The surface that the binder covered was a patch of mixed character: a helix rich in acidic residues with a tryptophan along it, a second helical stretch carrying leucine and arginine, and nearby loops and strand offering phenylalanine, proline and another acid. It belonged to the molybdopterin synthase sulfur carrier subunit from Actinomycetota. The binder was a nanobody of 124 residues, which reached this patch with its three variable loops (CDR1, CDR2 and CDR3) and one framework residue. Structures and outcomes alike were computed, not measured: everything said here about contacts and binding is a plausible prediction from a structural model that no experiment has confirmed.

Target sequence: MSEADGAAKVVFFGAAADRAGVREEKVPVRPDETLGDLWETLSERHPELLPLRATLVFAVNNEYAGPEAPVRDGDEVAVLPPVSGG

Starting binder sequence: EVQLVESGGGLVRAGGSLRLSCAASLRTSDIFIGQMGWFRQDPGKEREFVAAIGWSRGSPSYPDSVKGRFTISKDNARNAVYLQMNNLKPEDTAVYYCAVLGWGRSTGDPYDYWGQGTQVTVSS

Backbone model:
């Protein structure tokens, strides 16, 4: 069991929101949480997102980010399909 | 680059079992593996998600159509994933593709890699 001591707000846009069935949710984050770790949590919660993976990009606090980017307590993570535009 | 080699397909009677295997060969450090998994495709249809396993924690994911019948597992030492398919039905007949669902480490762009596919045929 990992000790999560914070939470990030995850916001789903467009087709990602439709597939997830929610517009936003809070996700516990560890002190060393990365975006890649967070995505594994999201894909476990919402396996319906996996067929879309090739179309999704992610932003942390409005900045596009890769899998090794840190995600800290209070951060906002956006899950963006290509039709929602940048 | 990522190369995927699948095996384990074949012909089986309804109610039977098969085990698919897939080994990945990664030749670059620029790719972050999010998940490995399996998709399947009937002729003339779109590929359908079958199973995925998270590469860090090993969290499996399945659609309702196979939940309880199929089990995905991984072997990190071999860079391999396995799909145990039990209680097979004729509607499971398809070409099964192994996949790496990856990211560019610096860009975050999606990079998906696919094997050549292995045929699974379930006769009634």
């Amino acid at each position: 069991m990992s000790e999560a001591d914070g939470a990030a707000k995850v916001v789903f846009f467009g087709a990602a929101a439709d597939r997830a069935g929610v517009r936003e949710e809070k996700v516990p984050v560890r002190p060393d949480e990365t975006l890649g770790d967070l995505w594994e949590t999201l894909s476990e919660r919402h396996p319906e997102l996996l067929p879309l993976r090739a179309t999704l990009v992610f932003a942390v606090n409005n900045e596009y980010a890769g899998p090794e980017a840190p995600v800290r307590d209070g951060d906002e993570v956006a899950v963006l399909p290509p039709v929602s535009g940048g | 680059e990522v190369q995927l080699v699948e095996s384990g397909g074949g012909l089986v009677r309804a109610g039977g079992s098969l085990r698919l295997s897939c080994a990945a060969s990664l030749r670059t450090s620029d790719i972050f593996i999010g998940q490995m998994g399996w998709f399947r495709q009937d002729p003339g249809k779109e590929r359908e998600f079958v199973a995925a396993i998270g590469w860090s924690r090993g969290s499996p994911s399945y659609p309702d159509s196979v939940k309880g019948r199929f089990t995905i597992s991984k072997d990190n030492a071999r860079n391999a994933v396995y799909l145990q398919m039990n209680n097979l039905k004729p509607e499971d007949t398809a070409v099964y593709y192994c996949a790496v669902l990856g990211w560019g480490r610096s860009t975050g762009d999606p990079y998906d890699y696919w094997g050549q596919g292995t045929q699974v045929t379930v006769s009634s």

Residues are numbered sequentially along each chain. In the starting model, the binder's W103, in CDR3, lay against the target's L35, W39, R53, F58, G66 and P67. Nearby, the binder's R105 formed a salt bridge with the target's E68, and P110 rested on R53 and A54. In CDR1, F32 touched G36 and P67, while Q35 hydrogen-bonded to W39 and S43. F49, from the framework, covered L50 and P51. CDR2 lay over the acidic helix: S56, R57 and G58 made backbone hydrogen bonds to E40, and R57 and S59 both reached E44. Each variant below was compared with the current lead, the best design so far, and replaced it only if predicted to be better.

The first variant combined G54P in CDR2 with R105Q in CDR3. It was strongly disfavored by the calculation, and the starting design remained the current lead. G54 had made only slight contact with the target's E40, whereas R105 had paired with the acidic E68. The model settled on no reliable placement for the variant, so its new contacts are unknown. Glutamine carries no charge to pair with E68, which may have contributed, but the two mutations were not separated.

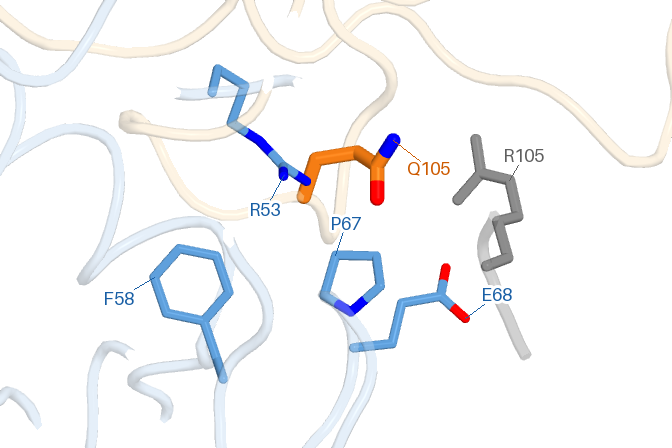
The R105Q mutation laid onto the earlier design's pose, with the old side chain gray, the new one orange and the target's R53, F58, P67 and E68 blue. Dashes in these pictures mark polar contacts in a single prediction; the text counts only contacts that most of the models share.

Next came G102R, a single mutation in CDR3. Predicted affinity was far lower, and the current lead did not change. Glycine at this position had sat close to the target's R53 with little contact. Again the variant had no dependable modelled placement. The likeliest reason is size: a long side chain was added where there had been none.

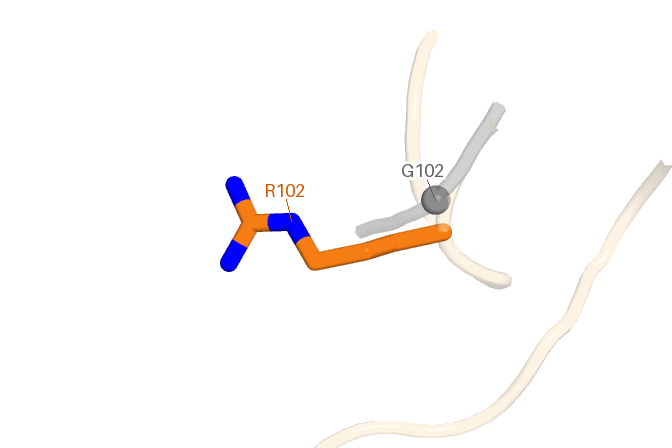
The G102R mutation laid onto the earlier design's pose, with no target residue close enough to be drawn.

A further variant paired W55M in CDR2 with P110T in CDR3. This pair was predicted to improve binding, and the variant became the current lead. Residue 55 only grazed the target's E40 both before and after. At position 110, proline had rested on R53 and A54; threonine kept the contact with R53 and added side-chain hydrogen bonds to the backbone of R53 and A54. Elsewhere, the binder's R57 exchanged its salt bridge with E44 for one with E33. The new polar contacts of T110 offer a possible explanation, though the gain belongs to the pair.

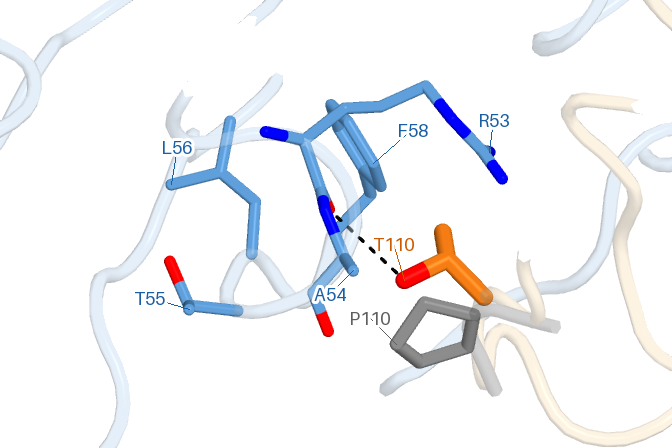
The P110T mutation, with the target's R53, A54, T55, L56 and F58.

S106V was then tried in CDR3. Predicted affinity was essentially unchanged, so the current lead was kept. S106 had made only marginal contact with the target's G66, and V106 had no lasting contact with the target at all. A residue so little involved in the interface would be expected to matter little, whether polar or nonpolar.

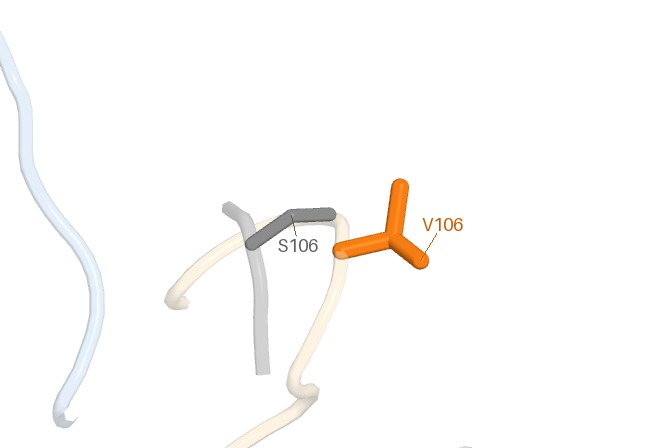
The S106V mutation, with no target residue close enough to be drawn.

In CDR2, S59R replaced a small polar side chain with a long, positively charged one. The mutation was favored by the calculation, and its variant became the current lead. S59 had rested against the target's E40. R59 touched E40, T41 and E44, made a backbone hydrogen bond to E40, hydrogen-bonded to T41 and formed a salt bridge with E44. Because this mutation was made alone, the predicted gain can be assigned to it. Positive charge facing an acidic helix is the probable reason.

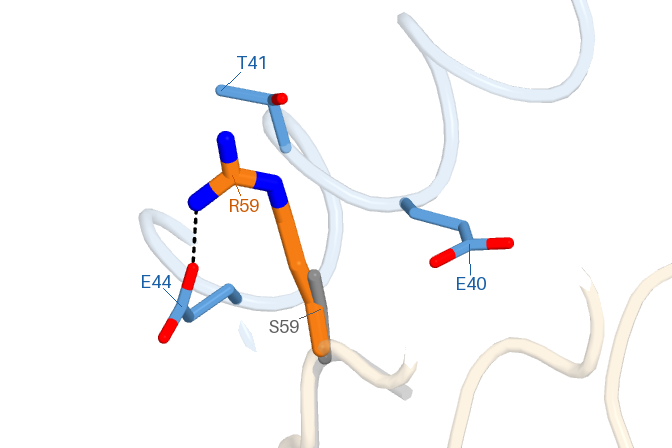
The S59R mutation, with the target's E40, T41 and E44.

Two tyrosines were introduced together in the following variant, F32Y in CDR1 and S61Y in CDR2. The combination was predicted to impair binding severely, and the current lead stood. Y32 kept the contacts of F32 with the target's P67 and E68. The larger change was at position 61, where serine had hydrogen-bonded to the backbone of S43. Y61 instead hydrogen-bonded to the backbone of E40 and spread over E40, S43 and E44, while the neighboring R59 lost its hydrogen bond to T41. Tyrosine may simply have been too big for position 61, although this variant alone could not prove it.

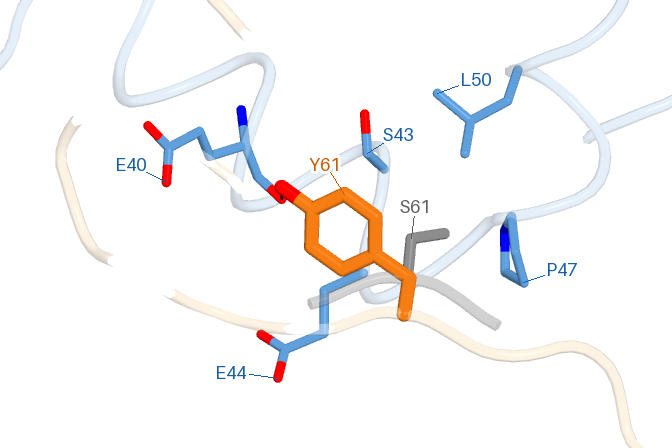
The S61Y mutation, with the target's E40, S43, E44, P47 and L50.

W103D and G104H changed adjacent residues of CDR3. Predicted affinity fell by a large margin, leaving the current lead in place. W103 had covered the target's L35, G36, W39, F58, G66 and P67. D103 kept only P67 from that set and gained a salt bridge with R53, while residue 104 went from a slight contact with P67 to none that lasted. The whole binder also shifted in the model. One salt bridge probably did not make up for the lost nonpolar contact, though G104H may have added to the harm.

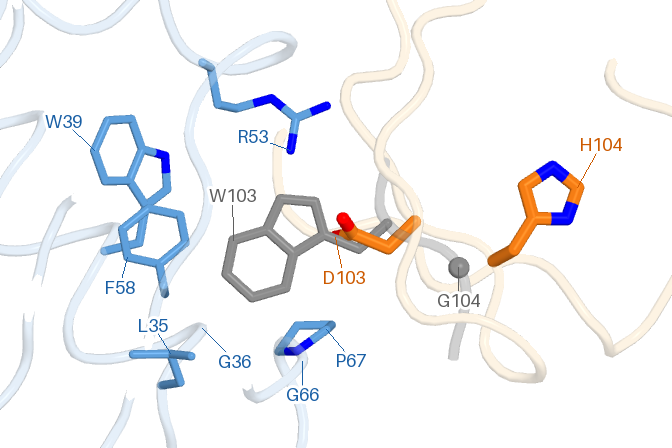
The W103D and G104H mutations, with the target's L35, G36, W39, R53, F58, G66 and P67.

Another variant joined G54R in CDR2 to G102D in CDR3. The calculation disfavored it heavily, and it did not replace the current lead. G54 had lain near the target's E40 with little contact, and G102 had made a backbone hydrogen bond to R53. No trustworthy placement emerged for the variant. Arginine and aspartate at position 102 carry opposite charges, yet variants with either did badly, so bulk explains both better than charge does. The part played by G54R remains unknown.

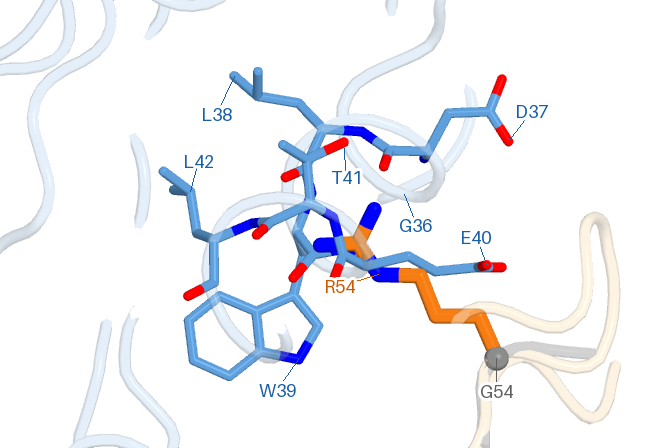
The G54R mutation laid onto the earlier design's pose, with the target's G36, D37, L38, W39, E40, T41 and L42.

R59Y tested an aromatic side chain at the position where arginine now stood. Predicted affinity was lower, and R59 was retained. Tyrosine still lay against the target's E40, T41 and E44, and it gained a hydrogen bond to R30. It lost the salt bridge with E44, the hydrogen bond to T41 and the backbone hydrogen bond to E40. Similar contact without the positive charge was apparently not enough beside these acids.

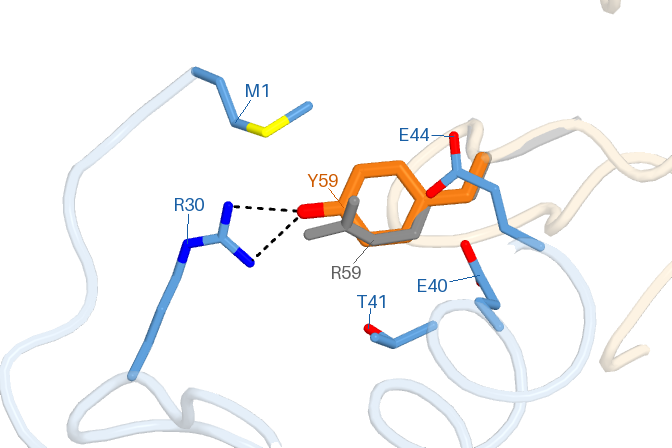
The R59Y mutation, with the target's M1, R30, E40, T41 and E44.

The same position was changed again, to asparagine, in a variant carrying A52L and R59N. It was predicted to impair binding, and the current lead was unchanged. A52 had barely met the target's L50; L52 lay firmly against it. N59, by contrast, held no lasting contact with the target, and the backbone hydrogen bonds from S56 and R57 to E40 disappeared. The loss of the charged arginine is a reasonable explanation, but A52L could also have disturbed the loop.

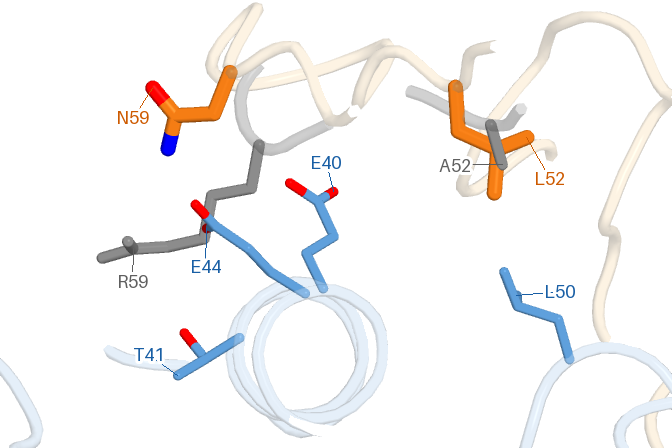
The R59N and A52L mutations, with the target's E40, T41, E44 and L50.

R57K in CDR2 was combined with G108D in CDR3. The pair was disfavored by the calculation, and the current lead was kept. R57 had formed salt bridges with the target's D32, E33 and D37, despite lying close to the like-charged R30. K57 retained only the one with E33, along with its backbone hydrogen bond to E40. D108 touched A65 and hydrogen-bonded to the backbone of G66. Fewer charge pairs at position 57 may account for the drop, though the effect of G108D was not isolated.

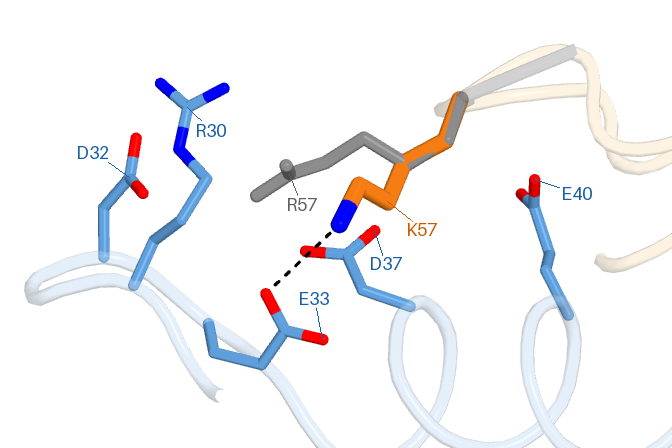
The R57K mutation, with the target's R30, D32, E33, D37 and E40.

S61T added just one methyl group in CDR2. Even so, predicted affinity was much lower, and the current lead remained. S61 had hydrogen-bonded to the backbone of the target's S43. T61 lost that bond and rested on P47 and L50 instead, while R59 gave up its contact with T41. As with tyrosine at this position, the likely inference is that there was little room for anything larger than serine.

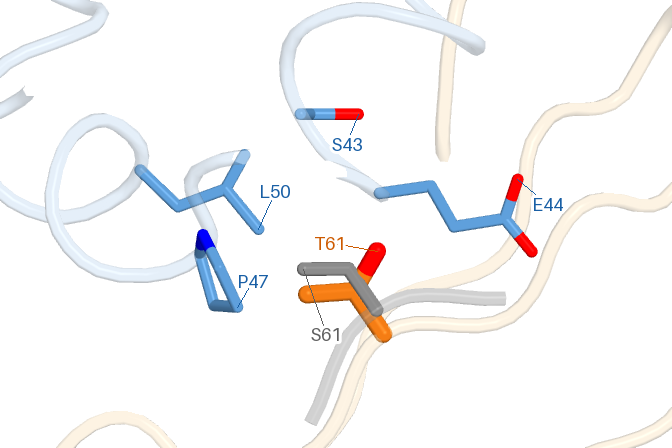
The S61T mutation, with the target's S43, E44, P47 and L50.

L101T and Y111M were introduced together in CDR3. Binding was predicted to be greatly weakened, and the variant was set aside. L101 had lain against the target's R53, and Y111 had been close to the same residue without much contact. The model gave no firm placement for the variant, so the contacts do not explain the result or show which mutation mattered more.

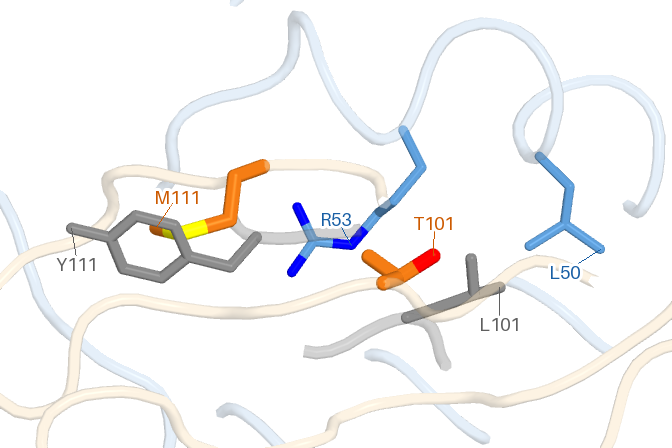
The L101T and Y111M mutations, with the target's L50 and R53.

F32Y returned in a new pairing, this time with D112N in CDR3. Predicted affinity was higher, and the variant became the current lead. Y32 again kept the contacts of F32 with the target's P67 and E68. N112 replaced a salt bridge to R53 with a hydrogen bond. Around it, T110 hydrogen-bonded to the backbone of R53 and L56, and Y111 made a backbone hydrogen bond to R53. These extra polar contacts may have outweighed the lost charge pair, but the gain cannot be divided between the two mutations.

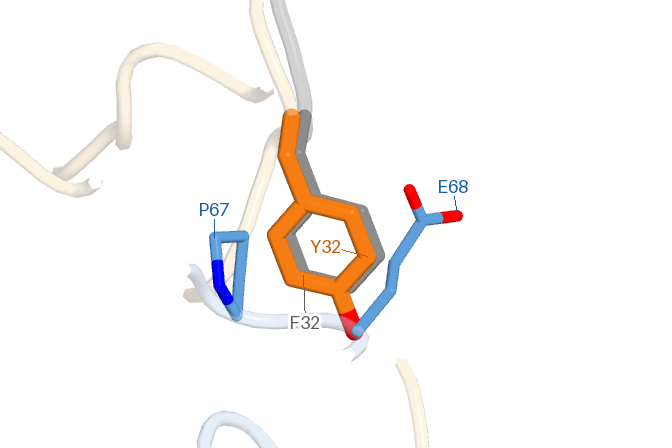
The F32Y mutation, with the target's P67 and E68.

With W103R, the tryptophan of CDR3 was replaced on its own. The mutation was very strongly disfavored by the calculation, and W103 stayed in the current lead. Tryptophan had covered the target's L35, W39, F58, G66 and P67. In the variant the binder took up a different pose, in which R103 hydrogen-bonded to N62. Like aspartate before it, arginine could not supply the broad aromatic surface that seemed to suit this nonpolar patch.

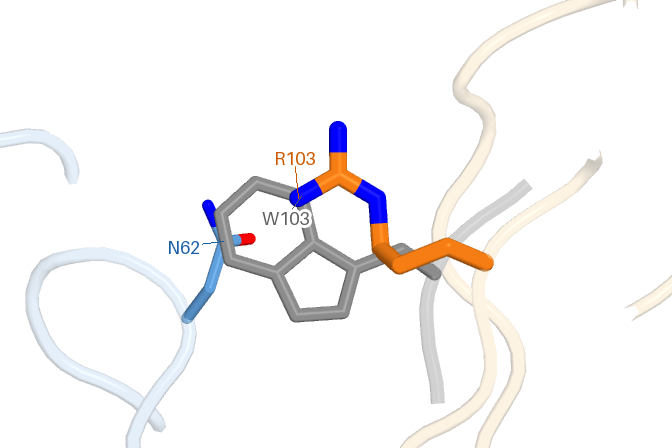
The W103R mutation, with the old binder laid onto the new pose and the target's N62 drawn.

G54R and R57T altered CDR2 at two places. Together they were predicted to impair binding drastically, and the current lead was retained. R54 formed a salt bridge with the target's E63, far from its previous neighbor E40, because the binder had adopted another pose. T57 had no lasting contact, whereas R57 had paired with D32, E33 and D37. Losing that positive charge probably hurt, but G54R may have contributed as well.

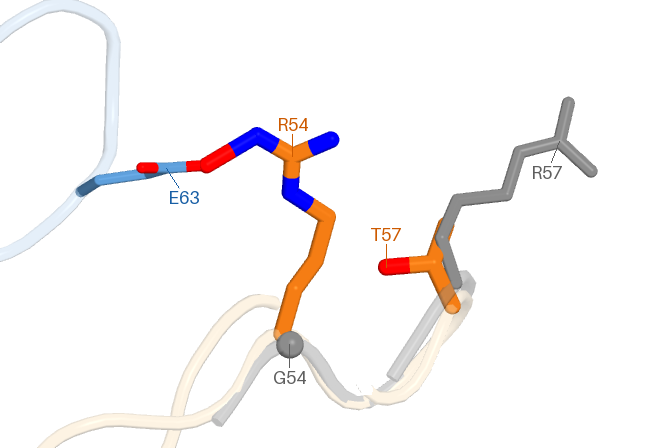
The R57T and G54R mutations, with the old binder laid onto the new pose and the target's E63 drawn.

Q35T in CDR1 was joined by S56Y in CDR2. Predicted affinity was far lower, and the current lead held. Q35 had hydrogen-bonded to the target's W39 and S43; S56 had hydrogen-bonded to D37 and, through its backbone, to E40. The variant had no reliable modelled placement. Threonine is shorter than glutamine and tyrosine much larger than serine, so either change could have disrupted the fit.

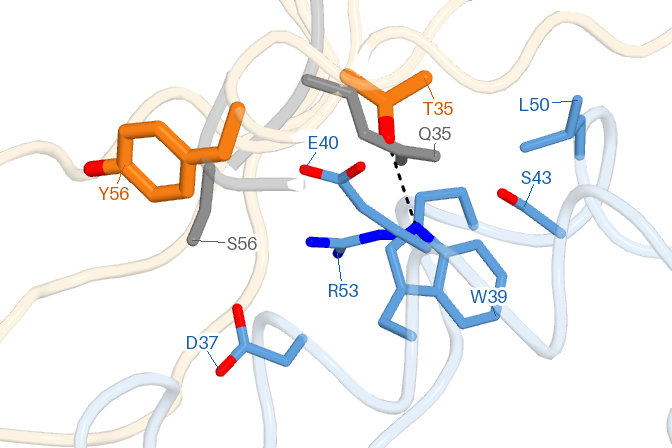
The Q35T and S56Y mutations, with the target's D37, W39, E40, S43, L50 and R53.

The best design overall was therefore the variant that had introduced F32Y and D112N. Relative to the start it carried F32Y, W55M, S59R, P110T and D112N, and its predicted affinity was far higher.

Final binder sequence: EVQLVESGGGLVRAGGSLRLSCAASLRTSDIYIGQMGWFRQDPGKEREFVAAIGMSRGRPSYPDSVKGRFTISKDNARNAVYLQMNNLKPEDTAVYYCAVLGWGRSTGDTYNYWGQGTQVTVSS

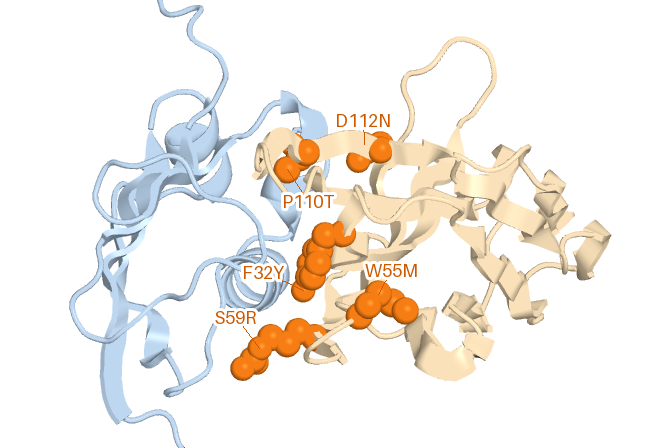
The whole final complex, with the target pale blue, the binder pale orange and the side chains that differ from the start shown as orange spheres.

Taken together, the predictions favored a binder that set a large aromatic residue against the target's nonpolar patch and positive charge against its acidic helix. W103 filled the first role, over L35, W39, F58, G66 and P67; neither charged replacement was tolerated, though one came with a second mutation. R59 filled the second, beside E40 and E44: arginine was predicted to be better than serine or tyrosine there, and asparagine also fared worse, in a pair. R57, facing D32, E33 and D37, appeared to serve the same purpose, but its replacements were never tested alone.

Small residues mattered too. Position 61 favored serine, which reached the backbone of S43, and position 102 favored glycine, beside R53. Larger side chains were best avoided at both. Keeping G54 was also the safer choice, although it was only ever changed alongside another residue. The same caution applied to Q35, S56, L101, Y111 and R105, whose replacements did badly only in pairs.

Along R53, A54 and L56, the polar residues T110 and N112 accompanied predicted gains, without separate proof for either. Position 32 accepted phenylalanine or tyrosine against P67 and E68, and position 106, at the edge, accepted serine or valine. For this target, the predictions favored preserving the aromatic anchor, the positive charges over the acids and the tight, small positions before exploring the edges.